Designing an antibody Fv against UmuD

How can an antibody grip a surface that mixes aromatic rings, charged side chains and exposed loop backbone? Burying nonpolar groups is favorable, but every polar group stripped of water needs a new partner. Our target is UmuD, the SOS mutagenesis protein, from Acetobacter. Every structure and binding outcome here is computed, and none is measured.

Target: MTTGYAGDRTTGFASPASDAIEGPIDLSEVLSLSKPNRYPVRVSGTSFSSRGVMNGDVLIADTVGAPASGRLVIASVSGQIILAELRNDHGRWLLISGDGSSQPLYVDPAKDVEIWGTVTALVRTEV

Starting Fv: VH: QVQLVESGGGLVKPGGSLRLSCAASGFSLENRHMTWIRQAPGQGLEWVSYIHAFVGNTYYADSVKGRFTISRDNAKNSLFLQMNSLRVEDTAVYYCARAFFPYVISVWGQGTTVTVSS VL: DIQMTQSPSSLSASVGDRVTITCRASQSIGRYLNWYQQKPGKAPKLLIYAASYLYSGVPSRFSGSGSGTDFTLTISSLQPEDFATYYCQQGKDVLKITFGQGTRLEIK

Predicted complex (target, then binder):
Amino acid sequence: MTTGYAGDRTTGFASPASDAIEGPIDLSEVLSLSKPNRYPVRVSGTSFSSRGVMNGDVLIADTVGAPASGRLVIASVSGQIILAELRNDHGRWLLISGDGSSQPLYVDPAKDVEIWGTVTALVRTEV
Amino acid sequence: QVQLVESGGGLVKPGGSLRLSCAASGFSLENRHMTWIRQAPGQGLEWVSYIHAFVGNTYYADSVKGRFTISRDNAKNSLFLQMNSLRVEDTAVYYCARAFFPYVISVWGQGTTVTVSS
Amino acid sequence: DIQMTQSPSSLSASVGDRVTITCRASQSIGRYLNWYQQKPGKAPKLLIYAASYLYSGVPSRFSGSGSGTDFTLTISSLQPEDFATYYCQQGKDVLKITFGQGTRLEIK
């Protein structure tokens, strides 16, 4: 039976190692890196530590997907790139800092405040 | 103050090539989404191409994919549309425009005319 | 692809009239709907973004409403300078941006 030449099944072996782990993980698939328009950005600062985002983390941004309320976004304020929480305020998008250190800003094409992408994943390379 | 000025339009035969330019002033293209929109004579508006702010990812309408290339030169603060394998149906006024996510087109140039005719 | 259909294709109205133009999306686009005005021989201008927000410098007689698939542009009291073609545009699918076919407004 275990000689294995008798062709027992993929399930027929009591494989102790498979019980300890979930099995192979395709990191590119888990992070959706094969999708077009995924862009990694490195975090500088701690304003979103309450959301589990640490200095030095890599965020994966979706540069084309429609934004949603409650998501972290990469935004531009007069060309400066920032990390913000997005909120829908009566049909307008509002950018909120993670630590209350700055005033909320409406997304507004006339004031050069816009969204560049929505954060879809976080990668921390040092544990 | 914020201004976009297109150039490079003209008459070209089918199968030919043409390169449109768009000079931006009052803002830096590097940090802005930019797009090309066209309008055939007597017709509505048709989106042609888009380039993402900073990241630089490019997107194209199916009607132009593989024939047209959007690019920018940040040192010249200019946007370009390289048009190859031109067809009669590419005849239009081509507008350079600045966009905001989610894809609001807020600043338009005056347009440049491309005529593809034998 | 998200198709945008405007109604009517053209209309005539008098100064002072209330004018309504509709736009229908082939699938839900939330509030990612923009309106543009184009006068003859000129580039389009943004009027309304996110279905209902007036762009800077747009007169308050313009208003927008709707969400999902059905949207309306309203001019509450038509002025002579409002002669133009009006376009809606969906901003949800950035890979396939699409415009409505346009509504030509003639002032009588």
């Amino acid at each position: 039976m275990t000689t294995g030449y008798a062709g027992d099944r993929t399930t027929g072996f009591a494989s102790p190692a498979s019980d300890a782990i979930e099995g192979p993980i395709d990191l590119s698939e888990v992070l959706s890196l094969s999708k077009p328009n995924r862009y990694p950005v490195r975090v500088s600062g701690t304003s979103f530590s309450s959301r589990g985002v640490m200095n030095g983390d890599v965020l994966i941004a979706d540069t084309v997907g429609a934004p949603a309320s409650g998501r972290l976004v990469i935004a531009s304020v007069s060309g400066q790139i920032i990390l913000a929480e997005l909120r829908n305020d009566h049909g307008r998008w509002l950018l909120i800092s993670g630590d209350g250190s700055s005033q909320p800003l409406y997304v507004d094409p006339a004031k050069d405040v816009e969204i560049w992408g929505t954060v879809t994943a976080l990668v921390r390379t040092e544990v | 103050q914020v201004q976009l000025v297109e150039s490079g339009g003209g008459l070209v035969k089918p199968g030919g090539s043409l390169r449109l330019s768009c000079a931006a002033s009052g803002f830096s293209l590097e940090n802005r989404h930019m797009t090309w929109i066209r309008q055939a004579p007597g017709q509505g508006l048709e989106w042609v191409s888009y380039i993402h702010a900073f990241v630089g990812n490019t997107y194209y309408a199916d009607s132009v994919k593989g024939r047209f290339t959007i690019s920018r030169d940040n040192a010249k603060n200019s946007l370009f549309l390289q048009m190859n394998s031109l067809r009669v149906e590419d005849t239009a006024v081509y507008y350079c425009a600045r966009a905001f996510f989610p894809y609001v087109i807020s600043v338009w140039g005056q347009g440049t005319t491309v005529t593809v005719s034998s | 692809d998200i198709q945008m259909t405007q109604s009517p294709s053209s209309l005539s109205a008098s100064v002072g009239d209330r004018v309504t133009i509709t736009c229908r999306a082939s699938q839900s686009i939330g509030r990612y709907l923009n309106w543009y005005q184009q006068k003859p021989g000129k580039a389009p201008k943004l009027l309304i973004y996110a279905a209902s927000y007036l762009y800077s410098g747009v007169p308050s007689r313009f208003s927008g409403s709707g969400s999902g698939t059905d949207f309306t542009l309203t001019i509450s009291s038509l002025q002579p300078e409002d002669f133009a073609t009006y376009y809606c545009q969906q901003g949800k699918d950035v890979l396939k941006i699409t415009f409505g076919q346009g509504t030509r407004l003639e002032i009588k």

Numbering runs sequentially along each chain. Binder residues carry the prefix VH or VL, and unprefixed residues belong to the target.

Round 1. When VH Asn57Lys, VH Tyr103Asn and VL Tyr53Lys enter the starting design, predicted binding is greatly weakened. Originally, VH Asn57 hydrogen-bonds to Asn37, VH Tyr103 grazes Val64, and VL Tyr53 lies against Gly91 and Arg92 while bonding to the backbone of His90 and Arg92. The variant cannot be placed reliably, though a lysine near Arg92 could suffer repulsion.

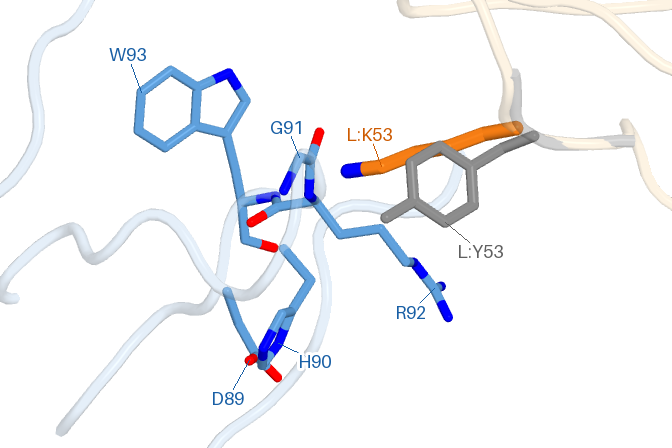
VL Tyr53Lys, overlaid on the earlier pose near His90, Gly91 and Arg92, with the old side chain gray, the new one orange and target residues blue. The close-ups each come from a single predicted structure, whose polar contacts are dashed; the text goes by what most predictions agree on, which may be fewer bonds.

Round 2. VH Arg32Lys with VH Phe100Arg is expected to improve binding. In CDR-H1, the lysine keeps the salt bridge to Asp112 and adds contact with Glu114. In CDR-H3, phenylalanine simply rested on Pro109, Asp112 and Glu114, whereas arginine pairs with Glu114 and hydrogen-bonds to the backbone of Pro109, Lys111 and Val113. Its several donors plausibly suit this acidic loop, although neither mutation is tested alone. Both are carried forward.

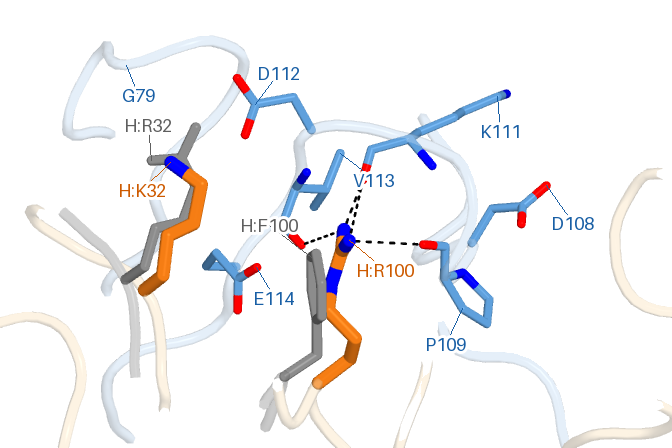
VH Phe100Arg and VH Arg32Lys beside Pro109, Asp112 and Glu114.

Round 3. For VH His33Met, VH Phe54Thr and VH Arg100Trp, the predicted consequence is a large loss. They remove, respectively, a hydrogen bond to the Ile115 backbone, a ring against Trp116, and the arginine's polar network. No trustworthy pose emerges to tell us which matters most.

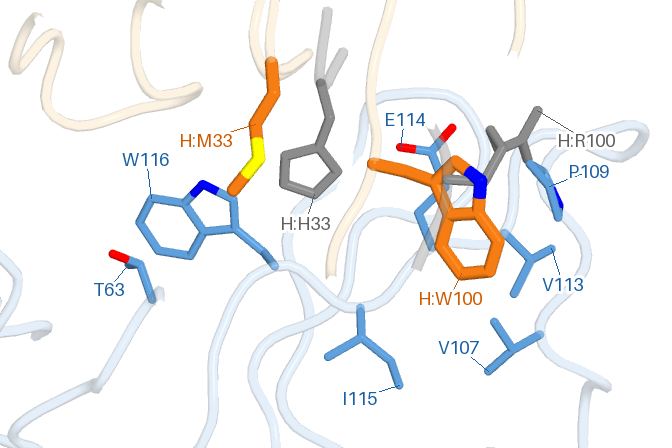
VH Arg100Trp and VH His33Met with Pro109, Glu114, Ile115 and Trp116.

Round 4. In this binder, VL Tyr49Lys and VL Tyr55Trp sharply reduce predicted binding. Both tyrosines cover Pro109, with framework VL Tyr49 also reaching Arg92 and VL Tyr55 reaching Ala110. Aromatic faces pack well against proline. Lysine gives up that face and tryptophan may be too bulky, but without a dependable pose these remain guesses.

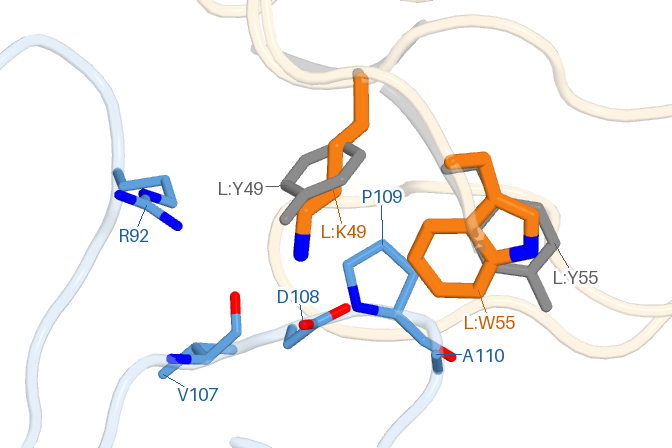
VL Tyr49Lys and VL Tyr55Trp, overlaid on the earlier pose near Arg92, Pro109 and Ala110.

Round 5. When VH Asn31Gly, VL Arg31Ser and VL Tyr32Glu are introduced, modelled binding improves. VH Gly31 bonds to Trp116 through its own backbone, where asparagine only packed. VL Ser31 keeps contact with Gly91 but gives up the arginine's contacts with His90. VL Glu32 trades packing on Pro67 and Trp93 for a hydrogen bond to Trp93, whose indole NH is a natural donor for a carboxylate. The credit cannot be divided, and all three join the best design so far.

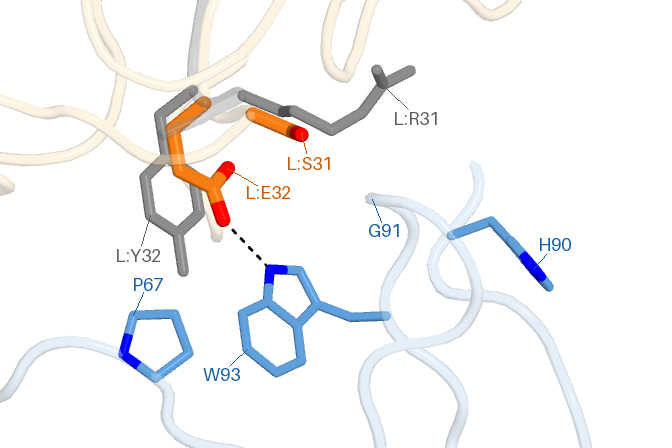
VL Tyr32Glu and VL Arg31Ser with Pro67, His90, Gly91 and Trp93.

Round 6. VH Phe101Val with VL Glu32Asp is expected to weaken binding. Phenylalanine spans Pro67 and Ile115, while the smaller valine reaches only Ile115. Aspartate retains the bond to Trp93, but VL Tyr53 stops packing on His90. Reduced nonpolar coverage is one possible cause.

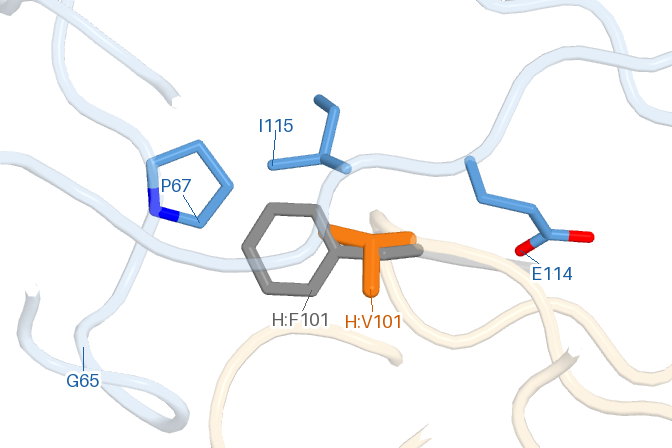
VH Phe101Val near Pro67 and Ile115.

Round 7. For VH Phe101Tyr, VH Pro102Lys and VL Tyr49Asp, the prediction is a steep loss, with no settled pose. The original residues pack on Pro67 and Ile115, on Trp93, and on Arg92 and Pro109, respectively. Two charges now replace uncharged packing groups, which may make burial costly. Losing the proline could also loosen CDR-H3.

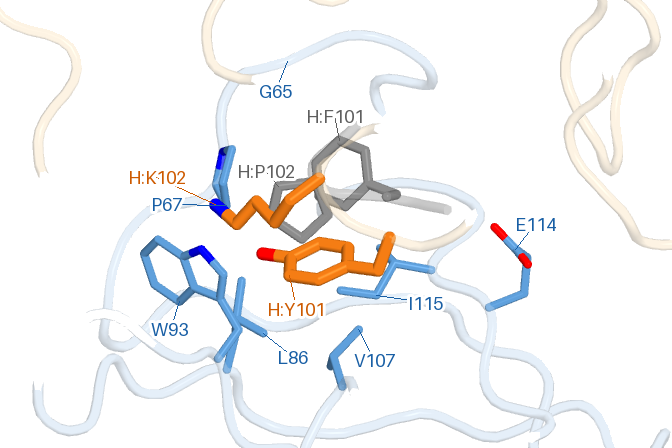
VH Phe101Tyr and VH Pro102Lys, overlaid on the earlier pose near Pro67, Trp93 and Ile115.

Round 8. Here VH Phe54Ile, VH Val55Met and VH Arg100Leu greatly reduce predicted binding, and the complex is too uncertain to read. Previously, VH Phe54 lay on Trp116, VH Val55 on Tyr39 and Thr63, and VH Arg100 bonded to the backbone of Asp108, Pro109, Lys111 and Val113. Leucine's side chain cannot make such bonds. As in round 3, VH positions 54 and 100 change together, so their effects stay entangled.

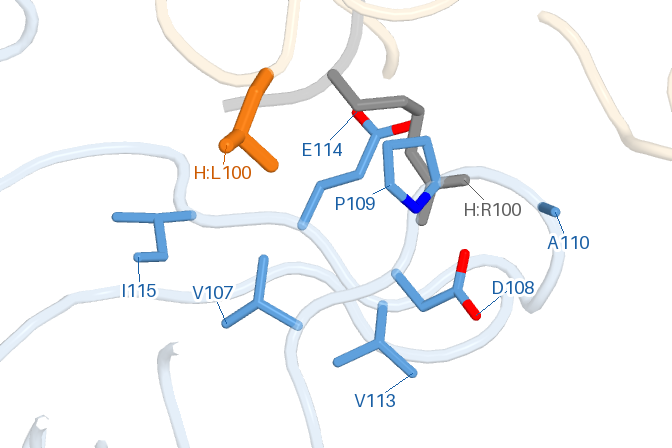
VH Arg100Leu beside Asp108, Pro109, Val113 and Glu114.

Round 9. When VH Phe101Tyr and VL Glu32Asp enter the best design so far, computed binding is weakened. Tyrosine preserves the packing on Pro67 and Ile115 and adds a bond to the Gly65 backbone, while aspartate still bonds to Trp93. These contacts do not explain the decline. Rounds 6 and 9 share the shorter acid and the loss of VL Tyr53 packing on His90, which casts suspicion on VL Glu32Asp without isolating it.

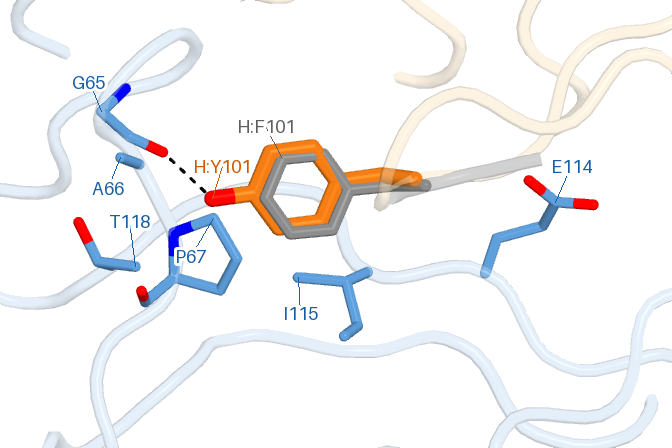
VH Phe101Tyr with Gly65, Pro67 and Ile115.

Round 10. VH His52Gln, VH Ser106Asn and VL Val94Ile are expected to weaken binding. Histidine packs on both Thr63 and Trp116 and bonds to their backbones, whereas glutamine bonds only to Thr63. VH Asn106 turns a glancing contact with Pro109 into packing and a backbone bond, and VL Ile94 stays on Val64. These gains apparently do not offset the losses, which include the salt bridge from VH Arg98 to Glu114.

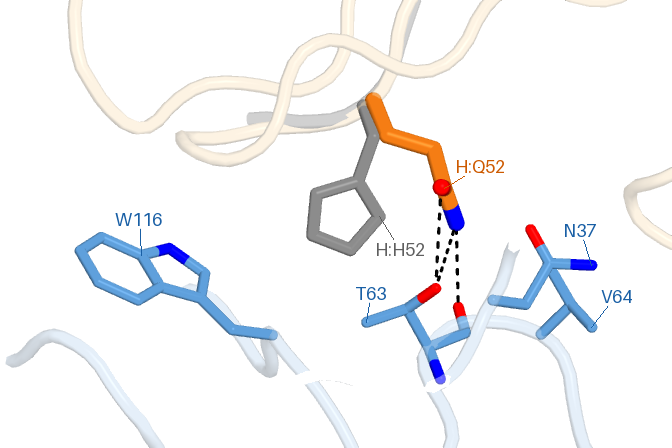
VH His52Gln beside Thr63 and Trp116.

Round 11. For VH Gly31Ile with VL Tyr53Arg, the modelled consequence is a large loss. Isoleucine forfeits the backbone bond to Trp116 and only brushes Ser76, Gly79 and Glu114. Arginine abandons His90 and brings its positive charge close to Arg92, which also loses contact with VL Tyr49. Repulsion is a likely contributor, consistent with the lysine in round 1.

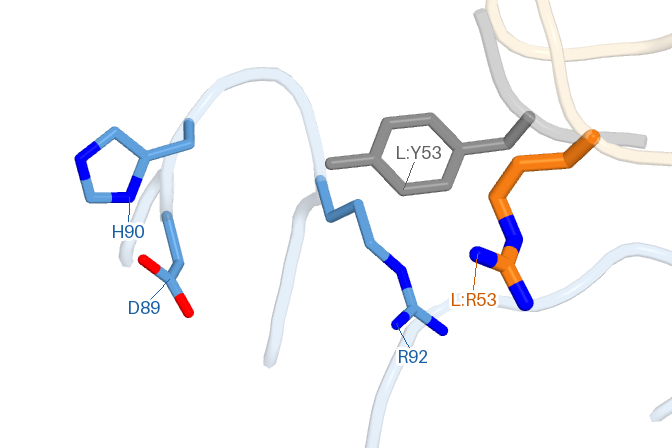
VL Tyr53Arg near Asp89, His90 and Arg92.

Round 12. In this binder, VL Glu32Gln and VL Tyr53His reduce predicted binding. The neutral amide loses the hydrogen bond to Trp93 and scarcely reaches it or Pro67. Histidine still lies against Arg92 but neither packs on nor bonds to His90, perhaps because it is shorter than tyrosine.

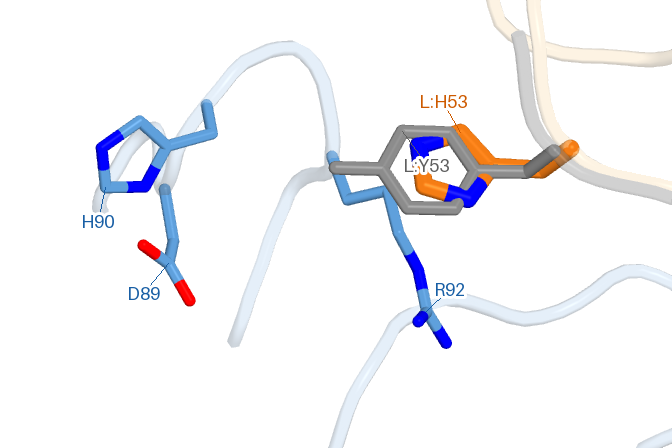
VL Tyr53His near Asp89, His90 and Arg92.

Round 13. When VH Tyr59Gly and VL Tyr53Leu are introduced, predicted binding is weakened. Glycine gives up the tyrosine's bond to Asn37 and its packing on Asn37 and Val64. Leucine keeps Arg92 but loses His90. New contacts elsewhere, including a salt bridge from VH Arg98 to Asp112, seem unable to replace two rings that both pack and hydrogen-bond.

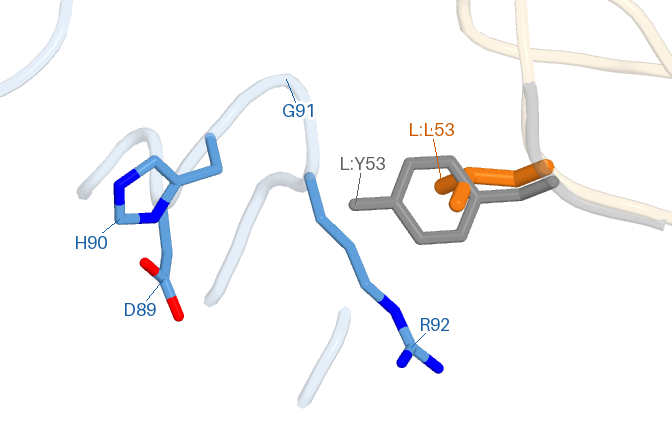
VL Tyr53Leu with His90, Gly91 and Arg92.

Round 14. VH Gly31Ala with VH Phe54Tyr is expected to leave binding essentially as is. Alanine loses the backbone bond to Trp116, and VH Arg98 loses its salt bridge to Glu114. Tyrosine keeps a ring on Trp116 and adds contact with Ile81. The changes may cancel, or each may matter little, and neither mutation is kept.

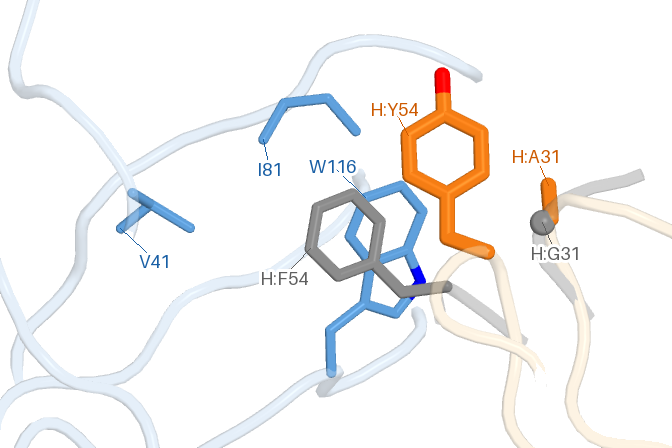
VH Phe54Tyr and VH Gly31Ala with Val41, Ile81 and Trp116.

The best design overall comes from round 5 and carries VH Asn31Gly, VH Arg32Lys, VH Phe100Arg, VL Arg31Ser and VL Tyr32Glu. It is predicted to bind far better than the starting Fv, with moderate confidence in the modelled interface.

Final Fv: VH: QVQLVESGGGLVKPGGSLRLSCAASGFSLEGKHMTWIRQAPGQGLEWVSYIHAFVGNTYYADSVKGRFTISRDNAKNSLFLQMNSLRVEDTAVYYCARARFPYVISVWGQGTTVTVSS VL: DIQMTQSPSSLSASVGDRVTITCRASQSIGSELNWYQQKPGKAPKLLIYAASYLYSGVPSRFSGSGSGTDFTLTISSLQPEDFATYYCQQGKDVLKITFGQGTRLEIK

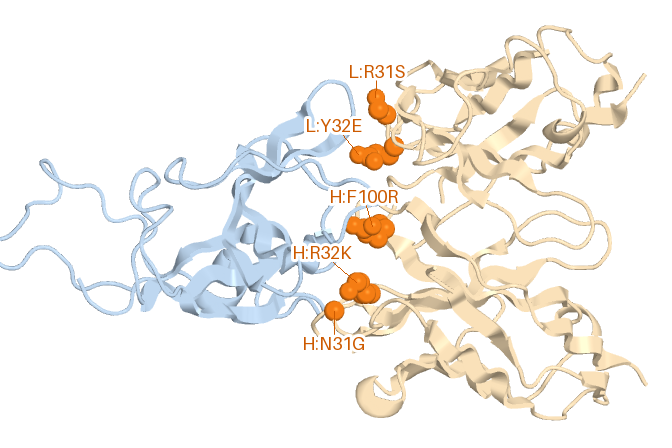
The final complex, with the target pale blue, the binder pale orange and the side chains that differ from the start as orange spheres.

What does this target want? Since every round combines mutations, the preferences for single positions are inferences. Along the stretch from Asp108 to Glu114, the predictions favor positive hydrogen-bond donors: VH Arg100 for the backbone, VH Lys32 for Asp112 and VH Arg98 for Glu114. Around Trp116 they favor VH His52, an aromatic ring at VH 54 and a small residue at VH 31. They also favor VH Phe101 across Pro67 and Ile115, VL Glu32 at Trp93, VL Tyr49 and VL Tyr55 over Pro109, VL Tyr53 at His90, and VH Tyr59 at Asn37. They disfavor positive charge facing Arg92, charges in place of packing residues, nonpolar replacements for VH Arg100, and shortening or neutralizing VL Glu32.